# Side-chain replacements in a nanobody against a bacterial DUF309 protein

This site on a bacterial DUF309 domain-containing protein posed a problem of mixed chemistry. Leucines, prolines and a few aromatic rings, spread over helices and loops, lay alongside glutamates and aspartates. A binder had to cover the nonpolar surface while accommodating carboxylates that are costly to take out of water.

The target sequence was: MLNLAVPPWNALARGADLFNRGLHFDAHEVWEELWLELEDEPRLFVQGLIQLAAAGHKAFVQHQPRGCVKLLRSALEKLEAAPRDFLGIETRSFLRAVRRMLAEAERWNDGEIAGLHRTLMPRVVLIGPPAVGEE

The starting binder, a nanobody of 118 residues, was: EVQLQESGGGLVQAGGSLRLSCAASGSISYLFAVGWYRQAPGKQREVVAVIIMGSFTEYVDSVKGRFTISRDNAKNTVYLQMNSLKPEDTAVYYCNVRRVTRDRTQEWGKGTLVTVSS

The two are predicted to dock like this:
């Protein structure tokens, strides 16, 4: 039985590991290399993940609420287009976490709170790819 | 749930060409993988060509340079262009889609017969 490699999913998973560890710039870099090779809806979704990582960097490294809000809004537009369970991500719970972070980021930008807690960052939990080339 | 219908099979002389189509009942642009498999009489079904994550293509070695997989997301259709056909390409060709989900991880078409004669 021929089992063809799935290199693009490996890059997605590596970026998710970095992202979940709080290494948002590194996750951004890994996902951007993947994004360059993608087309269509997978490309759009990964672009949303890249923007979410950039928003984390804006929030926790650069402390820039306006940029954080803009990036979160752009990310959410792209991520919301995906169906449930896209690319191994359970998108309903993931999107709820992104929306929660955006709501708090908007309050931060409006001066209602002084910053964001890192616990507001969504986690990217992957189920893992199905085998390709098997029955 | 996505239903798949293959077409374009038939009888062709060695060296000839055929184009297979797989019409899907729903969007294929969100699927993890779409592809073509084949089963010759008395053999196990084998992968022929796949598109992974929309843009990464893989082929079994025996068809590289002769077969091209493509898709048209607007028509929910996957194609297999088969050139320089050989008698060993004779098989029933199946369309397949795969998901990364907890249920319905794959769907199969009913197949289309390709016969390549000398």
């Amino acid at each position: 039985m021929l089992n063809l490699a799935v290199p693009p999913w490996n890059a997605l998973a590596r970026g998710a590991d970095l992202f979940n560890r709080g290494l948002h710039f590194d996750a951004h870099e890994v996902w951007e290399e993947l994004w360059l090779e993608l087309e269509d809806e997978p490309r759009l979704f990964v672009q949303g993940l890249i923007q979410l990582a950039a928003a984390g960097h804006k929030a926790f490294v650069q402390h820039q609420p306006r940029g954080c809000v803009k990036l979160l809004r752009s990310a959410l537009e792209k991520l919301e287009a995906a169906p449930r369970d896209f690319l191994g991500i359970e998108t309903r719970s993931f999107l709820r976490a992104v929306r929660r972070m955006l709501a708090e980021a908007e309050r931060w930008n409006d001066g209602e709170i002084a910053g964001l807690h890192r616990t507001l960052m969504p986690r990217v939990v992957l189920i893992g790819p199905p085998a390709v080339g098997e029955e | 749930e996505v239903q798949l219908q293959e077409s374009g099979g038939g009888l062709v002389q060695a060296g000839g060409s055929l184009r297979l189509s797989c019409a899907a009942s729903g969007s294929i642009s969100y699927l993890f993988a779409v592809g073509w498999y084949r089963q010759a009489p008395g053999k196990q079904r084998e992968v022929v060509a796949v598109i992974i994550m929309g843009s990464f293509t893989e082929y079994v070695d025996s068809v590289k340079g002769r077969f091209t997989i493509s898709r048209d997301n607007a028509k929910n259709t996957v194609y297999l262009q088969m050139n320089s056909l050989k008698p060993e390409d004779t098989a029933v060709y199946y369309c397949n889609v795969r998901r990364v989900t907890r249920d319905r991880t794959q769907e199969w078409g009913k197949g289309t017969l390709v016969t390549v004669s000398s």

Nobody measured binding here; every structure and outcome came from computational prediction. Residues are numbered sequentially along each chain, without an antibody numbering scheme.

In the starting model, all three of the nanobody's complementarity-determining regions (CDRs) met the target, as did part of its framework. A script chose the replacements, and each candidate was built on the running best and compared with it.

## p.Phe56Met

When it came to p.Phe56Met, predicted binding got worse. In the starting design, Phe56 of CDR2 had rested against the target's Pro8, Leu34, Glu37 and Leu38. With methionine there, the binder could not be placed reliably, so there were no new contacts to inspect. Methionine is hydrophobic but narrow and flexible, and it was probably a poor substitute for a rigid aromatic face. The starting design remained the running best.

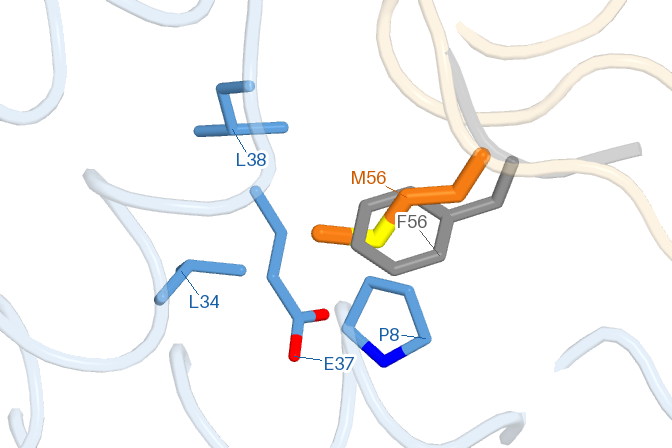
The p.Phe56Met replacement, with the old side chain in gray, the new one in orange, and target residues Pro8, Leu34, Glu37 and Leu38 in blue. Throughout, dashed lines are the polar contacts of just the one model drawn; the text counts only contacts that most of the models share.

## p.Gly54Arg

For p.Gly54Arg, the computed effect on binding was unfavorable. Gly54, also in CDR2, had only grazed the target's Glu39 and Pro42, and the arginine candidate gave no trustworthy arrangement of the complex. A positive charge might have seemed a natural match for this acidic stretch, but the loop may have needed glycine's small size or backbone freedom. Glycine was kept.

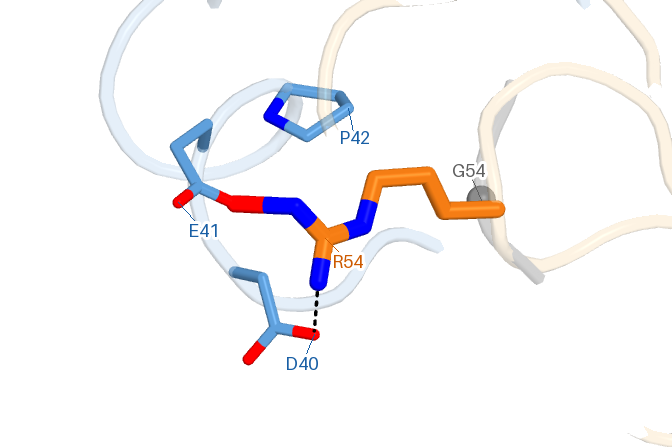
The p.Gly54Arg replacement beside target residues Asp40, Glu41 and Pro42.

## p.Val50Thr

The expected effect of p.Val50Thr on affinity was detrimental. Val50 of CDR2 had made a nonpolar contact with the target's Val132; where threonine would sit was left uncertain. The two side chains have nearly the same shape, with a hydroxyl standing in for a methyl, so the likely cost was putting a polar group into a greasy contact. The replacement was dropped.

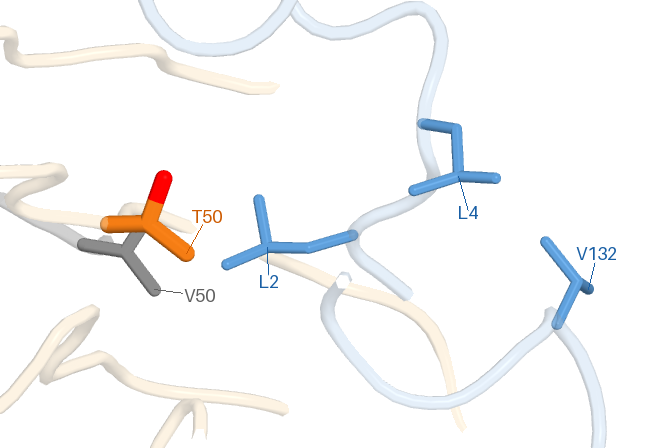
The p.Val50Thr replacement with target residues Leu2, Leu4 and Val132.

## p.Phe56Trp

Carrying p.Phe56Trp, the binder was greatly improved in predicted binding over the running best. The phenyl ring had contacted the target's Pro8, Leu34, Glu37 and Leu38, whereas the indole lay along Val6, Pro7 and Pro8. Proline rings stack well on broad aromatic faces, which could explain the order at this position: tryptophan, then phenylalanine, then methionine.

The surrounding interface shifted too. The binder's Phe32 and Ile52 picked up target Leu4, and its Val50 picked up target Leu2. Meanwhile Phe32 left the target's Pro130 and Val132, and framework Tyr37 lost its hydrogen bond to the backbone of target Gly133. Some of the gain may therefore have come from a broader hold on the target's N-terminal segment. This candidate became the running best.

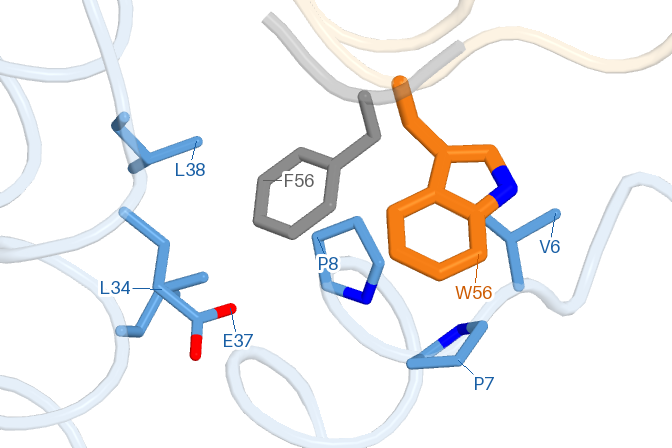
The p.Phe56Trp replacement with target residues Val6, Pro7, Pro8, Leu34, Glu37 and Leu38.

## p.Val50Trp

The p.Val50Trp replacement amounted to a downgrade in modelled binding. Tryptophan touched target Leu2, as valine now did, and found no additional partner. Elsewhere, binder Tyr30 lost its hydrogen bond to the backbone of target Ala81, and binder Arg102 came away from target Ile127. The extra bulk may have nudged the nanobody out of position. Taken with the threonine result, this suggested a preference for a compact nonpolar residue, and valine stayed.

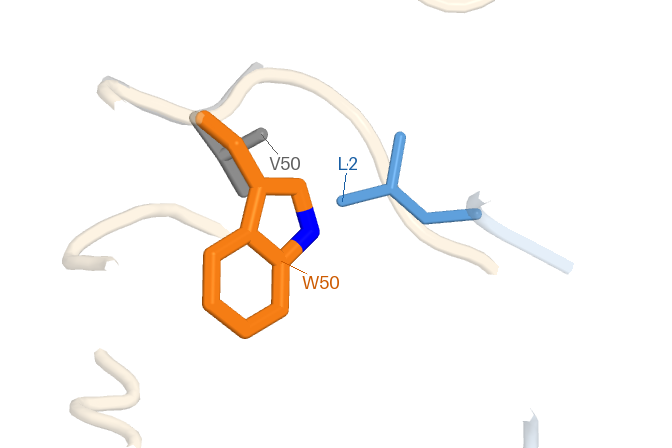
The p.Val50Trp replacement next to target Leu2.

## p.Gly54Asp

With p.Gly54Asp, predicted binding to the target got much worse. In the running best, the binder's Gly54 only brushed target Pro42, and the aspartate candidate had no dependable placement. Repulsion from the target's Glu39 and Asp40 may have added to the damage. Since arginine had also hurt, however, the simpler shared explanation was that this part of CDR2 had little tolerance for a side chain. Glycine was again retained.

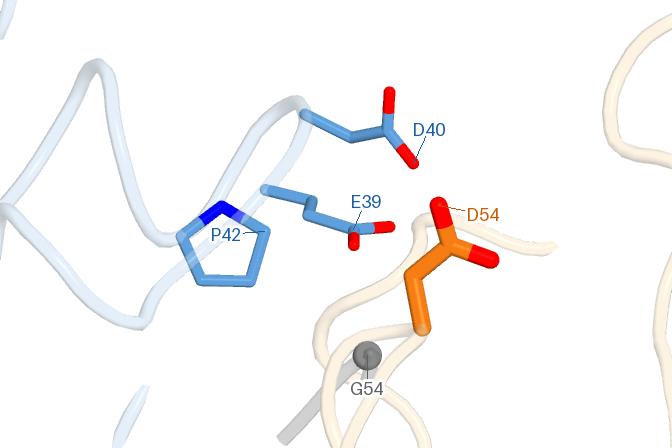
The p.Gly54Asp variant laid onto the earlier design's pose, with target residues Glu39, Asp40 and Pro42.

## p.Ser55Thr

The prediction for p.Ser55Thr came out unfavorable for binding. Ser55 in CDR2 had sat against target Glu39, while threonine made only glancing contact with the target's Pro8, Glu37 and Leu38. Framework Asn73 gained a hydrogen bond to target Asp40, but the candidate still fell behind. Threonine's branch close to the backbone may have fitted this loop poorly, and serine was kept.

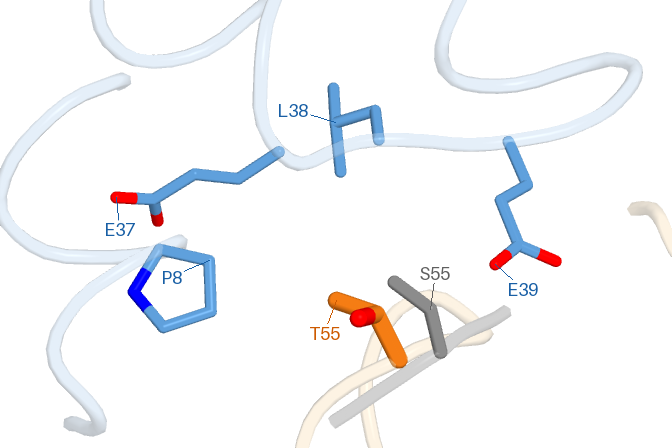
The p.Ser55Thr replacement with target residues Pro8, Glu37, Leu38 and Glu39.

## p.Phe32Tyr

The computed effect of p.Phe32Tyr on affinity was beneficial. Phe32 in CDR1 had lain against the target's Leu4, Trp9 and Pro129. Tyrosine preserved the packing with Trp9 and Pro129 and exchanged the nonpolar contact with Leu4 for a hydrogen bond to its backbone. Loops often leave backbone polar groups available, and the added hydroxyl seemed to exploit one while the ring went on doing its job. Tyr32 joined Trp56 in the running best.

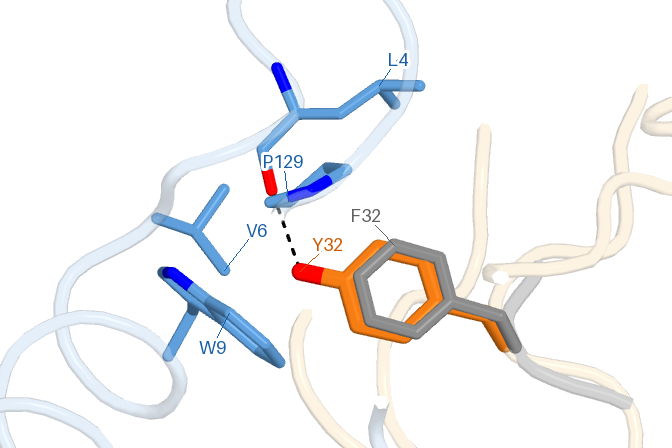
The p.Phe32Tyr replacement with target residues Leu4, Val6, Trp9 and Pro129.

## p.Thr101Tyr

Bearing p.Thr101Tyr, the binder was severely impaired in modelled binding relative to the running best. Thr101 in CDR3 had contacted target Asp85, but tyrosine turned up against Leu4, on a different segment of the target. The neighbouring binder residue, Val100, also lost target Leu87. This looked like a rearrangement forced by a ring too large for the original spot, and the replacement was not carried forward.

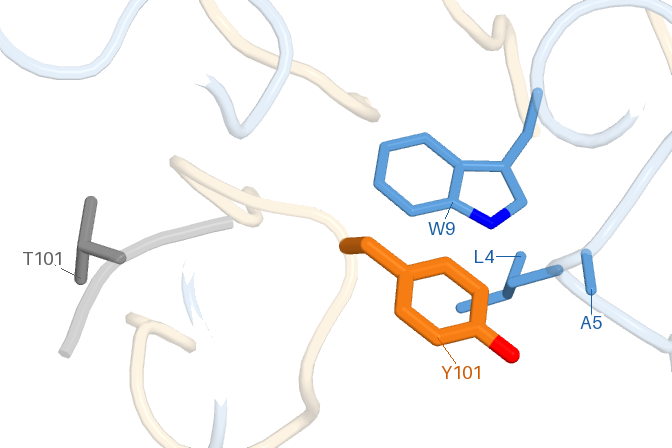
The p.Thr101Tyr replacement, with the old binder laid onto the new pose and target residues Leu4, Ala5 and Trp9 drawn.

## p.Tyr32Gln

The p.Tyr32Gln variant was predicted to leave the nanobody far less able to bind. Tyr32 had combined a hydrogen bond to the backbone of target Leu4 with packing against target Trp9 and Pro129. No convincing complex emerged with glutamine. Its amide can form hydrogen bonds but offers little nonpolar surface, which suggested that the ring mattered in its own right. Tyrosine stayed.

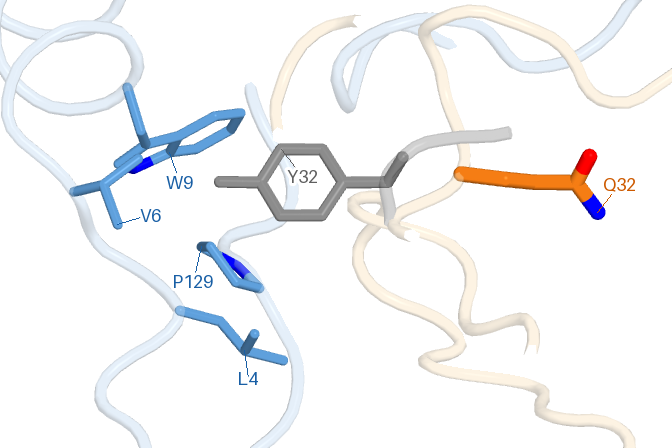
The p.Tyr32Gln variant laid onto the earlier design's pose, with target residues Leu4, Val6, Trp9 and Pro129.

## p.Arg102Tyr

As for p.Arg102Tyr, computed binding became much worse. Arg102 in CDR3 had leaned on target Ile127, and tyrosine did the same, so the contacts did not explain the drop. The replacement both removed a positive charge and introduced a rigid ring, and this candidate alone could not separate those effects. The running best kept its arginine.

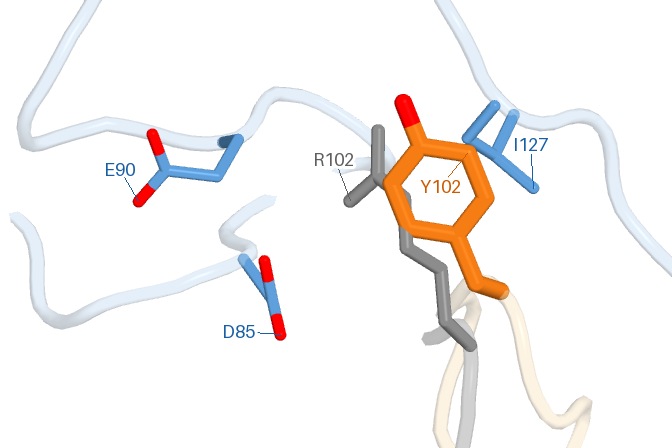
The p.Arg102Tyr replacement with target residues Asp85, Glu90 and Ile127.

## p.Val100Leu

For p.Val100Leu, the modelled effect on binding was favorable. Val100 in CDR3 had touched the target's Leu87, Gly88 and Pro129. Leucine gave up Leu87, held on to Gly88 and Pro129, and reached Trp9 and Gly128. Glycines leave room for close approach to the backbone, and the longer aliphatic side chain probably filled that space more fully.

The binder's Arg98 also gained packing against target Pro130 and a salt bridge with target Glu135, so the benefit may have extended along the loop. Leu100 was carried forward with Tyr32 and Trp56.

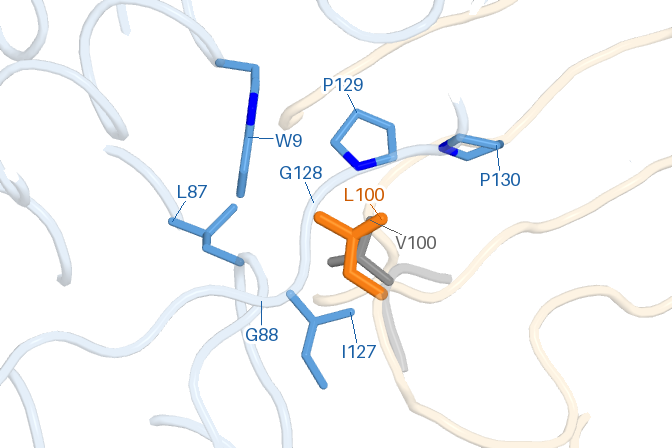
The p.Val100Leu replacement with target residues Trp9, Leu87, Gly88 and Ile127 through Pro130.

## p.Thr101Ser

Essentially no effect on affinity was expected from p.Thr101Ser. Serine met target Asp85 just as threonine had, so the methyl group apparently contributed little. Set beside the tyrosine result, this pointed to a CDR3 position suited to a small residue, with either hydroxyl-bearing one serving. The running best retained threonine.

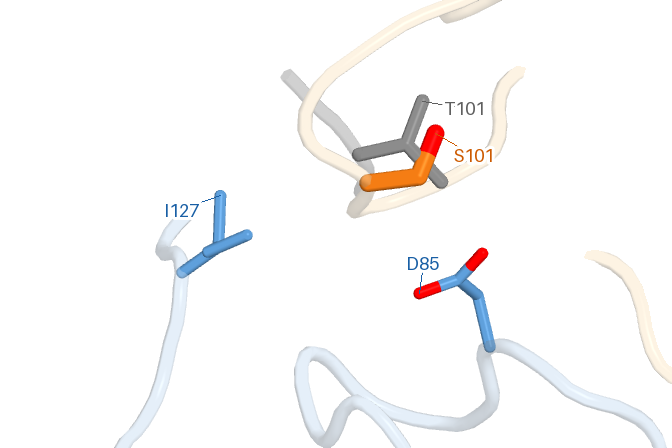
The p.Thr101Ser replacement with target residues Asp85 and Ile127.

## p.Ile52Val

With p.Ile52Val in place, the binder was about unchanged in predicted binding. Ile52 in CDR2 had spanned the target's Leu4 and Val6, while the shorter valine reached only Val6. The lost contact seemed dispensable, perhaps because the binder's Tyr32 and Arg98 also engaged target Leu4. Isoleucine remained in the running best.

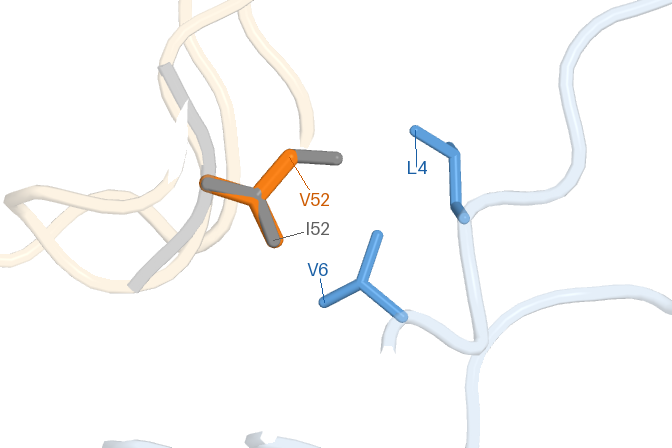
The p.Ile52Val replacement with target residues Leu4 and Val6.

## p.Tyr30His

The p.Tyr30His replacement was best read as neutral for computed binding. Tyr30 in CDR1 had contacted the target's Glu41, Ala82, Pro83 and Phe86 and formed a hydrogen bond to the backbone of Ala81. Histidine kept only Pro83 and Phe86. A flat ring against those residues may have supplied most of what this position offered, a reminder that contacts differ in worth. Tyrosine was retained.

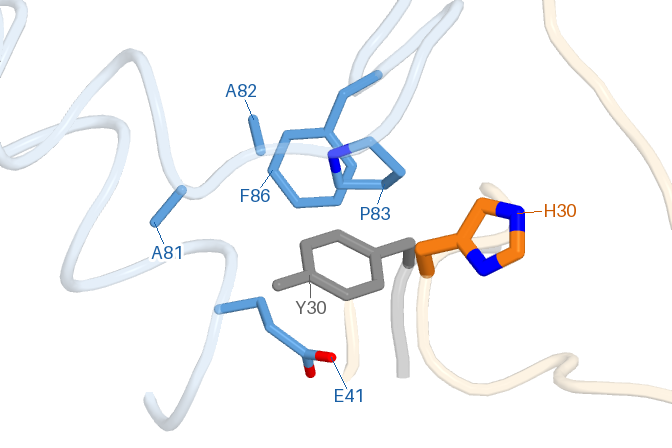
The p.Tyr30His replacement with target residues Glu41, Ala81, Ala82, Pro83 and Phe86.

## p.Tyr32Arg

The p.Tyr32Arg variant was expected to leave the nanobody much less able to bind the target. It removed the side chain that had lain against target Trp9 and Pro129 and bonded to the backbone of target Leu4, and the resulting complex was too uncertain to interpret. Arginine can stack on tryptophan, but burying its charge in this nonpolar patch would probably be costly. As with glutamine, hydrogen-bonding ability seemed no substitute for an aromatic ring, and Tyr32 stayed.

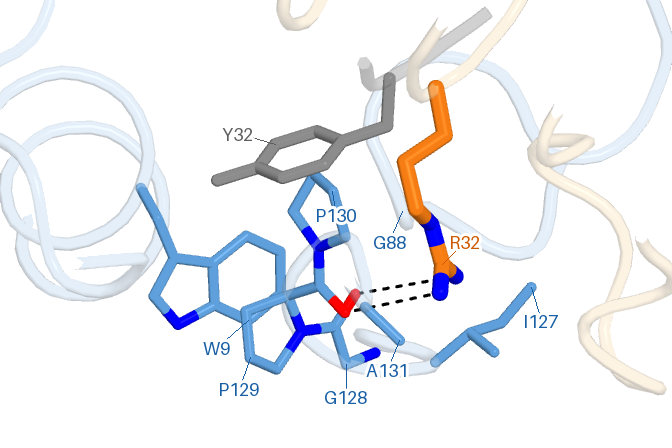
The p.Tyr32Arg replacement with target residues Trp9, Gly88 and Ile127 through Ala131.

## p.Arg102Asn

When it came to p.Arg102Asn, predicted binding stayed about where it was. Arginine had rested on target Ile127, which asparagine scarcely reached. Neither that packing nor the positive charge therefore appeared essential. The earlier loss with tyrosine more plausibly reflected its rigid bulk, although that candidate had been made before the binder acquired Leu100. The running best was unchanged.

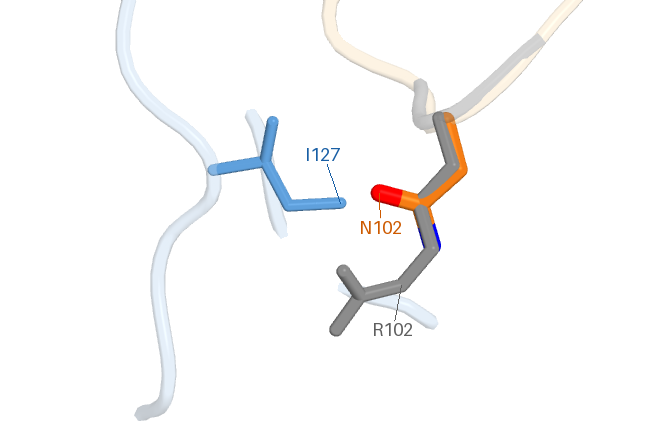
The p.Arg102Asn replacement beside target Ile127.

## The final design and what the target favored

The overall best design carried p.Phe32Tyr, p.Phe56Trp and p.Val100Leu. It was predicted to bind far better than the starting nanobody, and its interface was modelled with confidence.

Its sequence was: EVQLQESGGGLVQAGGSLRLSCAASGSISYLYAVGWYRQAPGKQREVVAVIIMGSWTEYVDSVKGRFTISRDNAKNTVYLQMNSLKPEDTAVYYCNVRRLTRDRTQEWGKGTLVTVSS

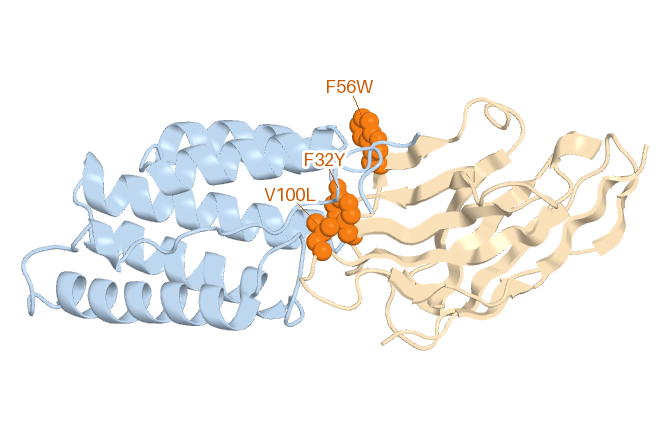
The whole final complex, with the target in pale blue, the binder in pale orange and the side chains that differ from the start as orange spheres.

The predictions favored a binder that covered the target's nonpolar N-terminal segment and the patch around its Trp9 and Pro129. That meant a broad aromatic at binder position 56, a ring with a hydroxyl for the target backbone at 32, and an aliphatic side chain of leucine's reach at 100. Compact hydrophobic residues suited 50 and 52, either tyrosine or histidine served at 30, and threonine or serine sufficed at 101. The binder's Met53 added nonpolar packing, and its Arg71 and Arg98 formed salt bridges with target Asp40 and Glu135, respectively, though none of these was tested by replacement.

The predictions disfavored giving up the aromatic ring at binder position 32 or 56, making 50 polar, or putting large rings at 50, 101 or 102. Beside the target's acidic loop, they preferred the binder's Gly54 to a side chain of either charge, and its Ser55 to threonine. Added size improved modelled binding only where the replacement preserved the aromatic or aliphatic character of an existing contact and extended it.